User: Here are a minibinder and its target, a CENP-V/GFA domain-containing protein. How does the starting design sit?

Target: MSSPSPPSETKPTLTGSCACHHIQYTTSTLPLILNNCHCTTCRKQSGAAYQTWAIFPSSSIVFMHGEADLLVRRSSTFATRTACSRCGSSISMRYDFNPEGVGIAAGTIDSSSGSEVVPRPARHIYLKEKAGWFEVPEDGAERWEGHFDGVREVIQGILGEDK

Starting binder: SDAEIEGLSVEQLLRILRRRYPEETRRFLMMMPESDPTEEELAAALRELFRRVRKYYNDEDESVLQ

This is the structural model for those sequences.
Amino acid sequence: MSSPSPPSETKPTLTGSCACHHIQYTTSTLPLILNNCHCTTCRKQSGAAYQTWAIFPSSSIVFMHGEADLLVRRSSTFATRTACSRCGSSISMRYDFNPEGVGIAAGTIDSSSGSEVVPRPARHIYLKEKAGWFEVPEDGAERWEGHFDGVREVIQGILGEDK
Amino acid sequence: SDAEIEGLSVEQLLRILRRRYPEETRRFLMMMPESDPTEEELAAALRELFRRVRKYYNDEDESVLQ
């Protein structure tokens, strides 16, 4: 029987997991943008020089395992962050005012993704709190001192083509 | 007026922007970097969005409140 399998195979665009593999998720899209955040909270909660966030529509993310074991905590007036309660891997961040979007800790995205290519980070943000022992590479990303320094360019992109 | 925009809180800005410019606001929020902005930082960004979108659509003579 040589009939092809049904074409409804919605292979995930990406898969991801925490360090201990207890938390596992899939995505149905590539991320919209990646940002490298150098703020003190992101550095301390990740244990790294900066945290790369991959921004997805919330509907793109499906947890396949371990969602109930996410450690969920408030990080500010507007933001909730999650981590694996077993190994501490940073998993996600979400703003209360934007339930349709979620930031996924890009380091949890499995490097074994097939032909999909995760976009390069567009920005280093909050460089005013950059770790003093780290030198930002010449990687083509925009460099913002604070949270929103390039906001005008973002807005122009949204409005740009047809006025 | 631009002066009236300066007085708006984050909550007011989000409510107005979502009502008047829903698609532009949705796209802006989806492109926001993930971090922990202060309320002041977020308000400033939303005010910039509101100013720019009003100018883009020639809505600057309309009331900012509502």

Expert: The binder's loop from M32 to P37 lies across target W53, Y95, H147 and F148. Helix 3 before it and helix 4 after it meet the target helix bearing R152, I155 and I158, while binder L14, L29 and L42 gather around target F97. All structures and binding effects here come from computation, not measurement.

Each step makes replacements in the template, meaning the best design so far.

User: Binder loop residue M32 touches target Y95, F97 and F148, and S35 hydrogen-bonds to target Y95 and H147. Is M32I/S35M an improvement or a regression?

Expert: A predicted regression, so the template stays. M35 reaches target C37 and Y126 but gives up the H147 hydrogen bond, and I32 loses target Y95. Either loss could be responsible.

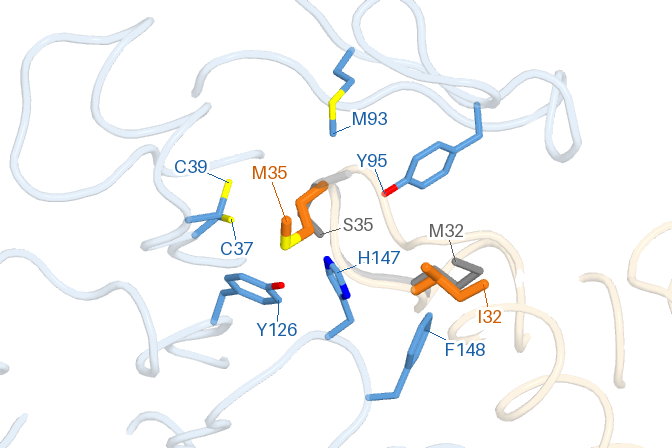
M32I/S35M near target Y95, Y126, H147 and F148, with old side chains gray, new ones orange and target residues blue. Throughout, dashed lines are the polar contacts of just the one model drawn; the discussion ignores those that don't recur across predictions.

User: Could M32W/A45Y boost affinity? M32 lies among those target aromatics, and A45 in helix 4 touches target F148.

Expert: No, it is predicted to reduce binding. W32 keeps the same partners and Y45 hydrogen-bonds to the target F148 backbone, but binder P33 loses target N35 and W144. The added bulk may displace the loop.

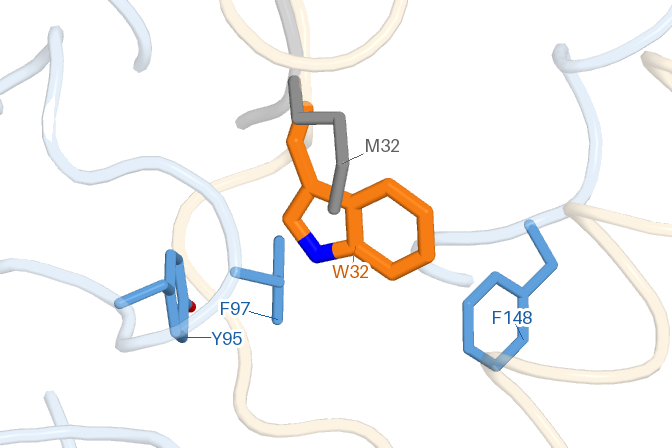
M32W beside target Y95, F97 and F148.

User: R27 in helix 3 hydrogen-bonds to the backbone of target I158, and E41 in helix 4 touches target F148. In which direction does R27P/E41D push binding?

Expert: Downward, in the prediction. Both keep their neighbors, but P27 cannot donate that hydrogen bond, and proline may also strain the helix.

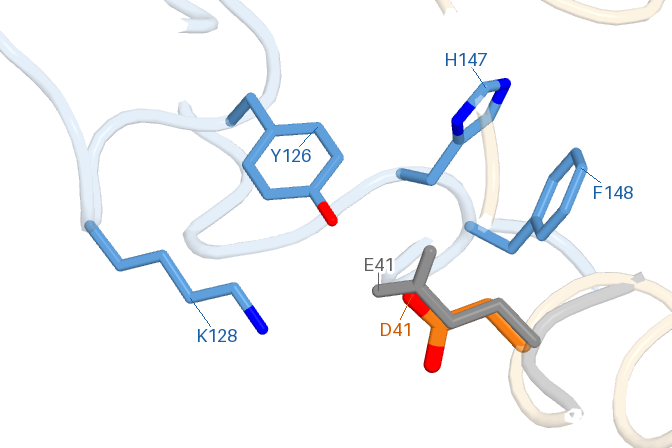
E41D near target Y126, K128, H147 and F148.

User: R52 in helix 4 rests on target I155, close to target R152. Is R52M a gain or a setback?

Expert: A predicted gain, and it becomes the template. M52 lies against target R152, I155 and Q156, and binder R27 gains a salt bridge to target E161. Methionine probably relieves repulsion between the arginines while keeping a long side chain for packing.

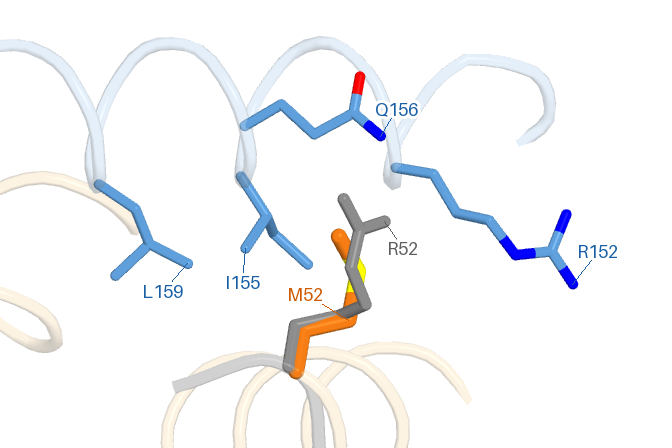
R52M beside target R152, I155 and Q156.

User: Binder loop residue E34 contacts target W53, I55, M93 and G103. Could E34F strengthen binding?

Expert: No, predicted binding stays about level, and E34 remains. F34 adds target Y95 and V102 in this largely nonpolar pocket, so the contacts don't explain the lack of benefit.

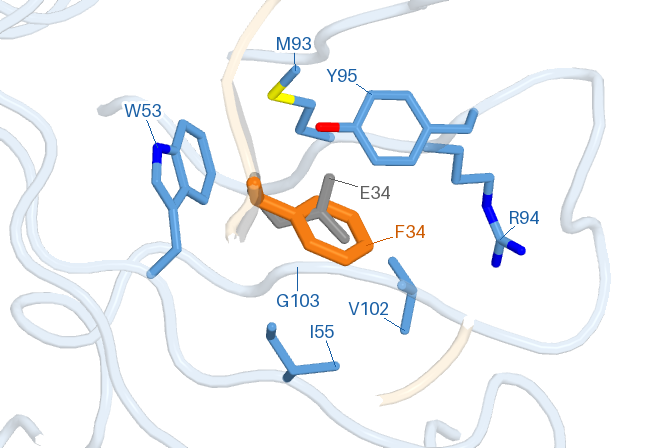
E34F among target W53, I55, M93, Y95 and V102.

User: In helix 4, E48 forms a salt bridge with target R152, and M52 touches target R152, I155 and Q156. Which way does E48Y/M52R move binding?

Expert: Downward, as modelled. Y48 hydrogen-bonds to target R152, and R52 pairs with target E161, which binder R27 releases. Losing the E48 charge pair and the methionine's packing could both matter.

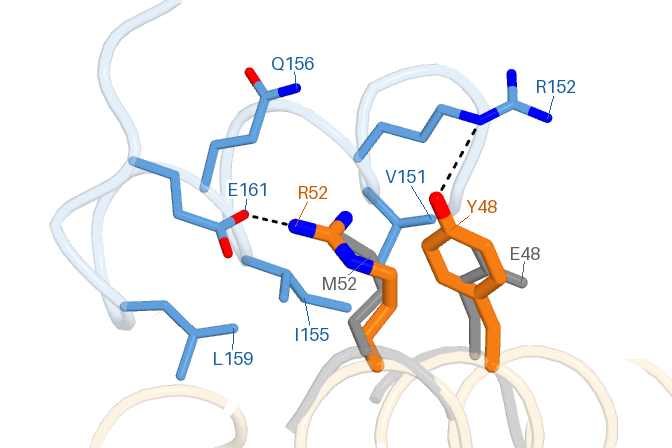
E48Y/M52R near target R152, I155 and E161.

User: Binder R27 pairs with target E161 and D162, while M52 lies along the target helix. Is R27E/M52R better or worse than the template?

Expert: Worse, by prediction. E27 still touches target I158 but loses the salt bridges, and R52 sits near target R152 again, despite reaching E161. Both charges seem poorly placed.

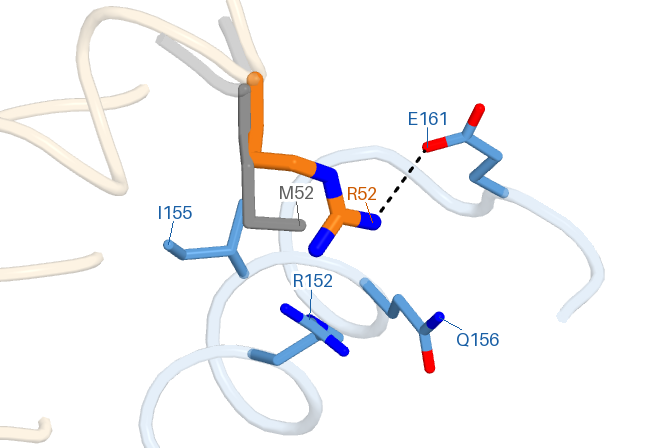
M52R near target R152, I155, Q156 and E161.

User: Could A45I/M52R tighten binding, given that A45 touches target F148 and M52 touches target R152, I155 and Q156?

Expert: No, weaker binding is expected. I45 adds target H147, but binder M32 loses target F148, and R52 again faces a like charge. The returning arginine obscures what isoleucine does alone.

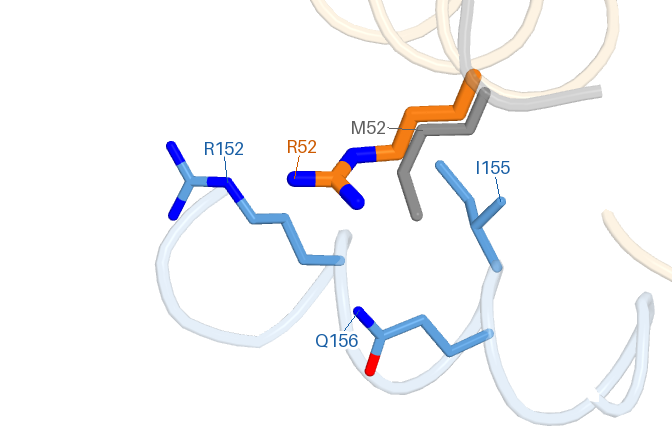
M52R beside target R152, I155 and Q156.

User: A turn beyond M52 and its patch around target I155, binder Y56 touches target L159 and hydrogen-bonds to its backbone. Where does M52F/Y56I take binding?

Expert: Downward, as computed. F52 keeps target I155 and Q156 but loses R152, while I56 only grazes target L159 and K163. Helix 4 probably fits less snugly.

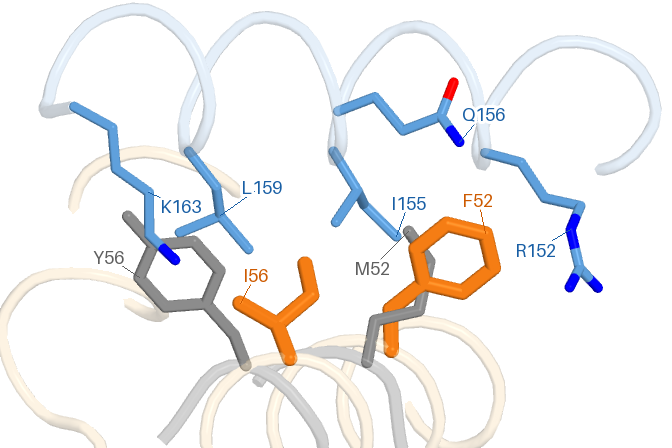
M52F/Y56I along target R152, I155, Q156, L159 and K163.

User: L14 in helix 2 touches target F97, and E48 pairs with target R152. Is L14A/E48R an improvement or a regression?

Expert: A predicted regression. A14 has no lasting target contact, and R48 puts a positive charge beside target R152. Lost packing and new repulsion are both plausible causes.

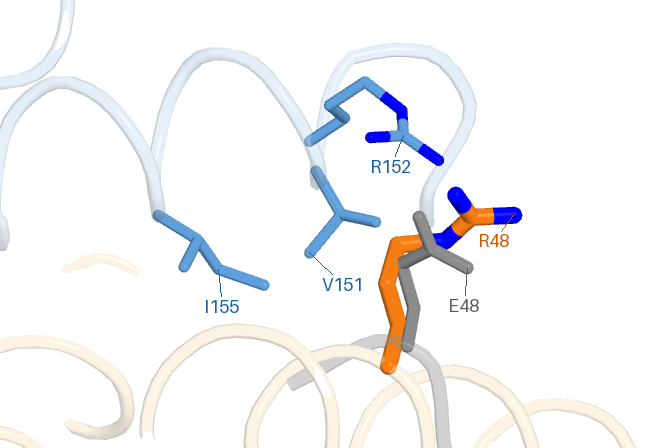
E48R beside target V151, R152 and I155.

User: Binder M32 and A45 both touch target F148, with M32 also reaching Y95 and F97. Could M32A/A45L boost affinity?

Expert: No, the modelled affinity falls. L45 adds target H147 and V151, but A32 loses steady contact with the target. The leucine apparently cannot make up for the missing methionine.

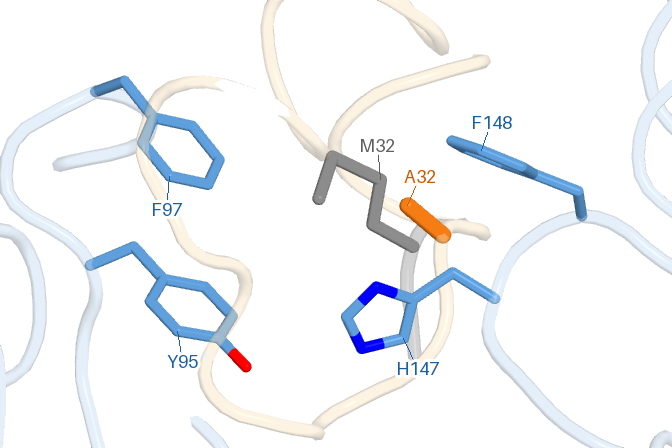
M32A near target Y95, F97, H147 and F148.

User: L49 in helix 4 leans on target I155. In which direction does L49G push binding?

Expert: Downward, in the prediction. G49 hardly reaches target I155, and binder E48 loses that contact too. Glycine removes nonpolar surface and may loosen the helix.

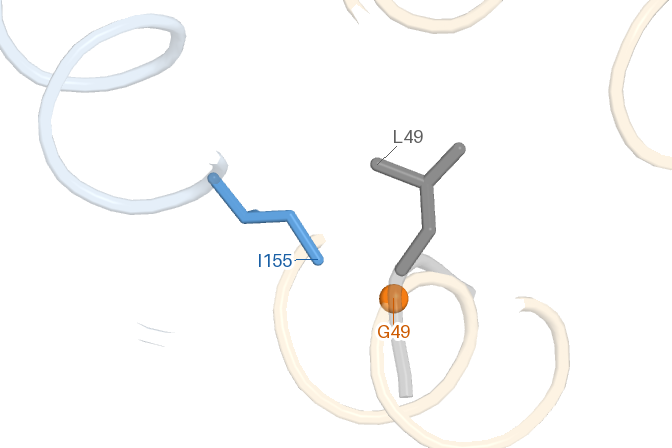
L49G beside target I155.

User: Also in helix 4, L42 touches target F78 and F97, and A45 touches target F148. Is L42R/A45G a gain or a setback?

Expert: A predicted setback. R42 keeps both partners, while G45 only skims target F148. A charge probably suits this aromatic patch poorly, and glycine may destabilize the helix.

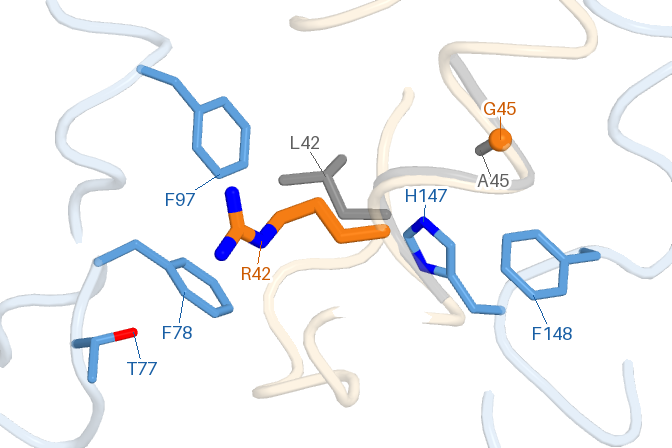
L42R/A45G near target F78, F97 and F148.

User: Binder E34 sits by target W53, I55, M93 and G103, and Y56 hydrogen-bonds to target L159. Could E34P/Y56H strengthen binding?

Expert: Yes, predicted binding rises, and both replacements join the template. P34 keeps target W53, I55 and M93, H56 touches target L159 without the hydrogen bond, and binder D36 switches its hydrogen bonding from target S75 and S76 to T41. Since phenylalanine at 34 also removes the charge yet brings no gain, proline may help by shaping the loop. Its effect cannot be separated from that of H56.

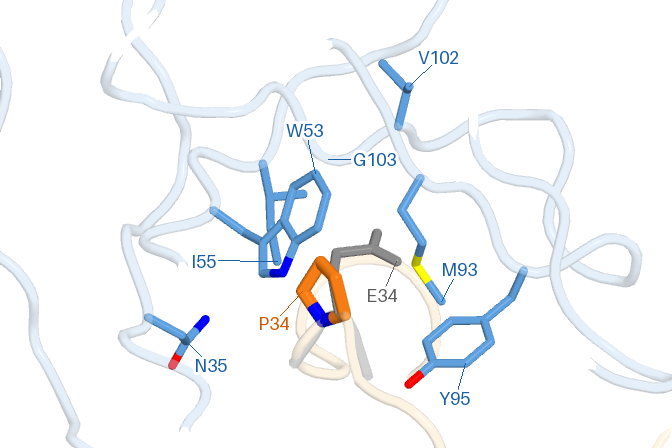
E34P among target W53, I55, M93 and Y95.

User: Binder M32 contacts target Y95, F97 and F148, and V53 in helix 4 touches target L159. Which way does M32V/V53E move binding?

Expert: Nowhere much, as modelled, so the template stays. V32 keeps target Y95 and F148, and E53 just brushes target L159. A new salt bridge from binder R27 to target D162 may help offset the lost packing.

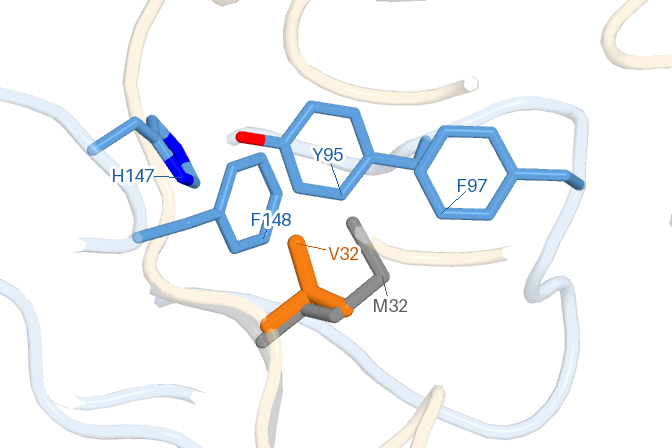
M32V near target Y95, F97, H147 and F148.

User: Binder R27 rests on target I158 and pairs with target E161. Is R27K better or worse?

Expert: Neither; it is predicted to perform on par, and R27 remains. K27 keeps target I158 without the salt bridge, suggesting that this bridge is dispensable.

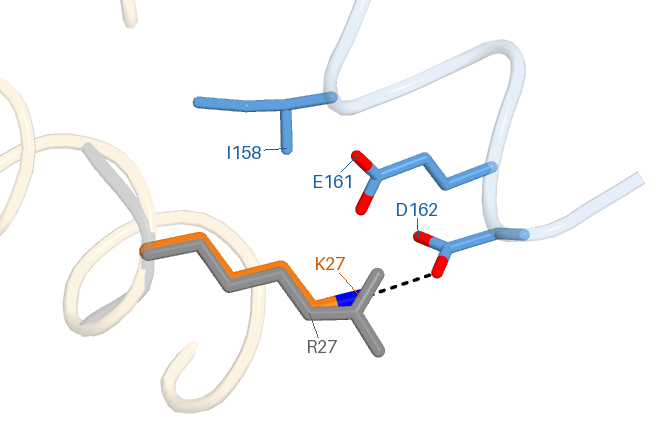
R27K near target I158, E161 and D162.

User: Besides R27 at target I158 and E161, helix 3 has L29 against target F97 and N98. Could R27Y/L29S tighten binding?

Expert: No, it is predicted to weaken binding greatly. Y27 keeps only target I158, and S29 keeps its backbone hydrogen bond to target N98 but loses F97. Given that R27K sheds the salt bridge harmlessly, the lost leucine packing is the likelier cause, though neither replacement is tested alone.

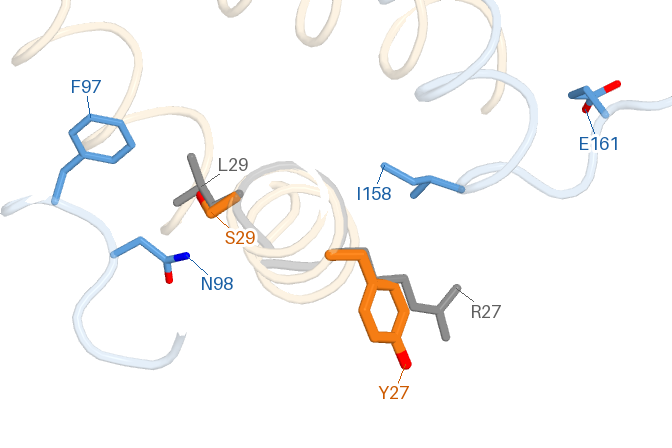
R27Y/L29S near target F97, N98, I158 and E161.

User: Binder L14 touches target F97, and L42 touches target F78, F97 and F148. Where does L14W/L42A take binding?

Expert: Downward, as computed. W14 reaches target P99 and hydrogen-bonds to the F97 backbone, but binder R18 loses its own bond there, and A42 loses target F148. The tryptophan may merely trade contacts while alanine leaves a gap.

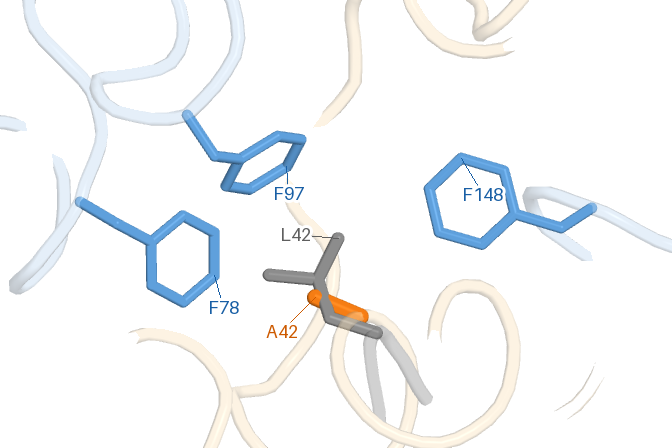
L42A beside target F78, F97 and F148.

User: Q12 in helix 2 has no stable target contact, and loop residue P37 touches target Y95, H147 and F148. Is Q12R/P37I an improvement or a regression?

Expert: A predicted improvement, and it becomes the template. I37 keeps target Y95 and H147 and trades F148 for F97, while binder F28 picks up target F148. R12 stays off the interface, so nonpolar packing by I37 is a plausible reason, although R12 could contribute indirectly.

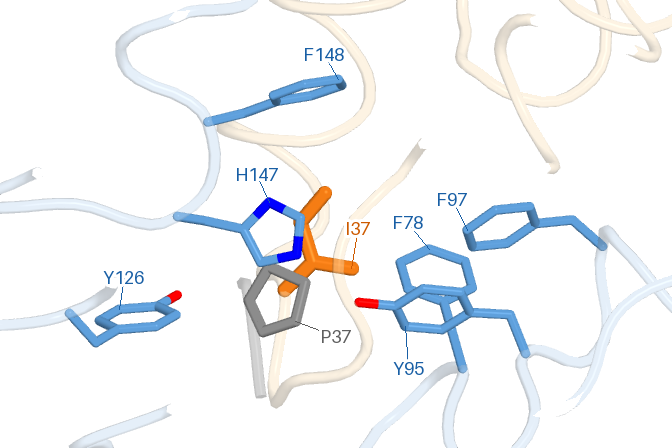
P37I among target Y95, F97, H147 and F148.

User: Which design is best overall, and what does this target want?

Expert: The best carries Q12R/E34P/P37I/R52M/Y56H. It is predicted to bind far better than the start, with a confidently modelled interface.

Its sequence: SDAEIEGLSVERLLRILRRRYPEETRRFLMMMPPSDITEEELAAALRELFRMVRKHYNDEDESVLQ

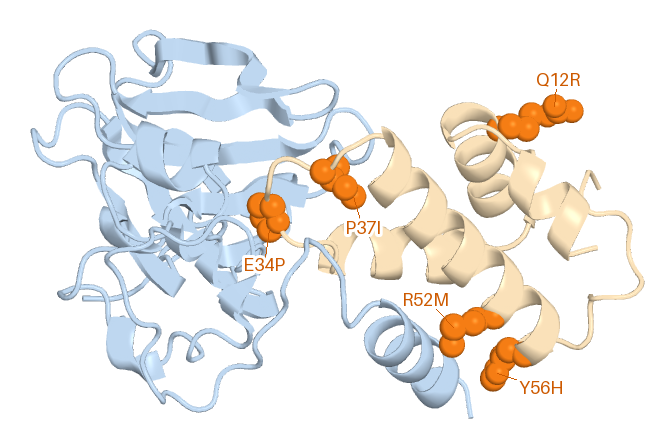
The whole final complex, with the target pale blue, the binder pale orange and side chains that differ from the start as orange spheres.

The predictions favor medium-sized nonpolar side chains at binder positions 14, 29, 32, 37 and 42, against the target's aromatic patch of F78, Y95, F97 and F148. In the binder loop, they favor the designs with P34 and I37, and valine appears tolerable at 32. Along the target helix, they favor binder L49 on target I155, with acidic E48 and neutral M52 beside target R152. Arginine or lysine serves at binder 27, and histidine at 56 keeps contact with target L159.

They disfavor positive charge at binder 42, 48 or 52, glycine in helix 4, proline or glutamate at 27, and cutting the nonpolar anchors down to alanine or serine. Larger aromatic side chains bring no predicted gain. The evidence is clearest for M52 and L49, whose positions are changed alone; most other preferences are inferred from paired replacements.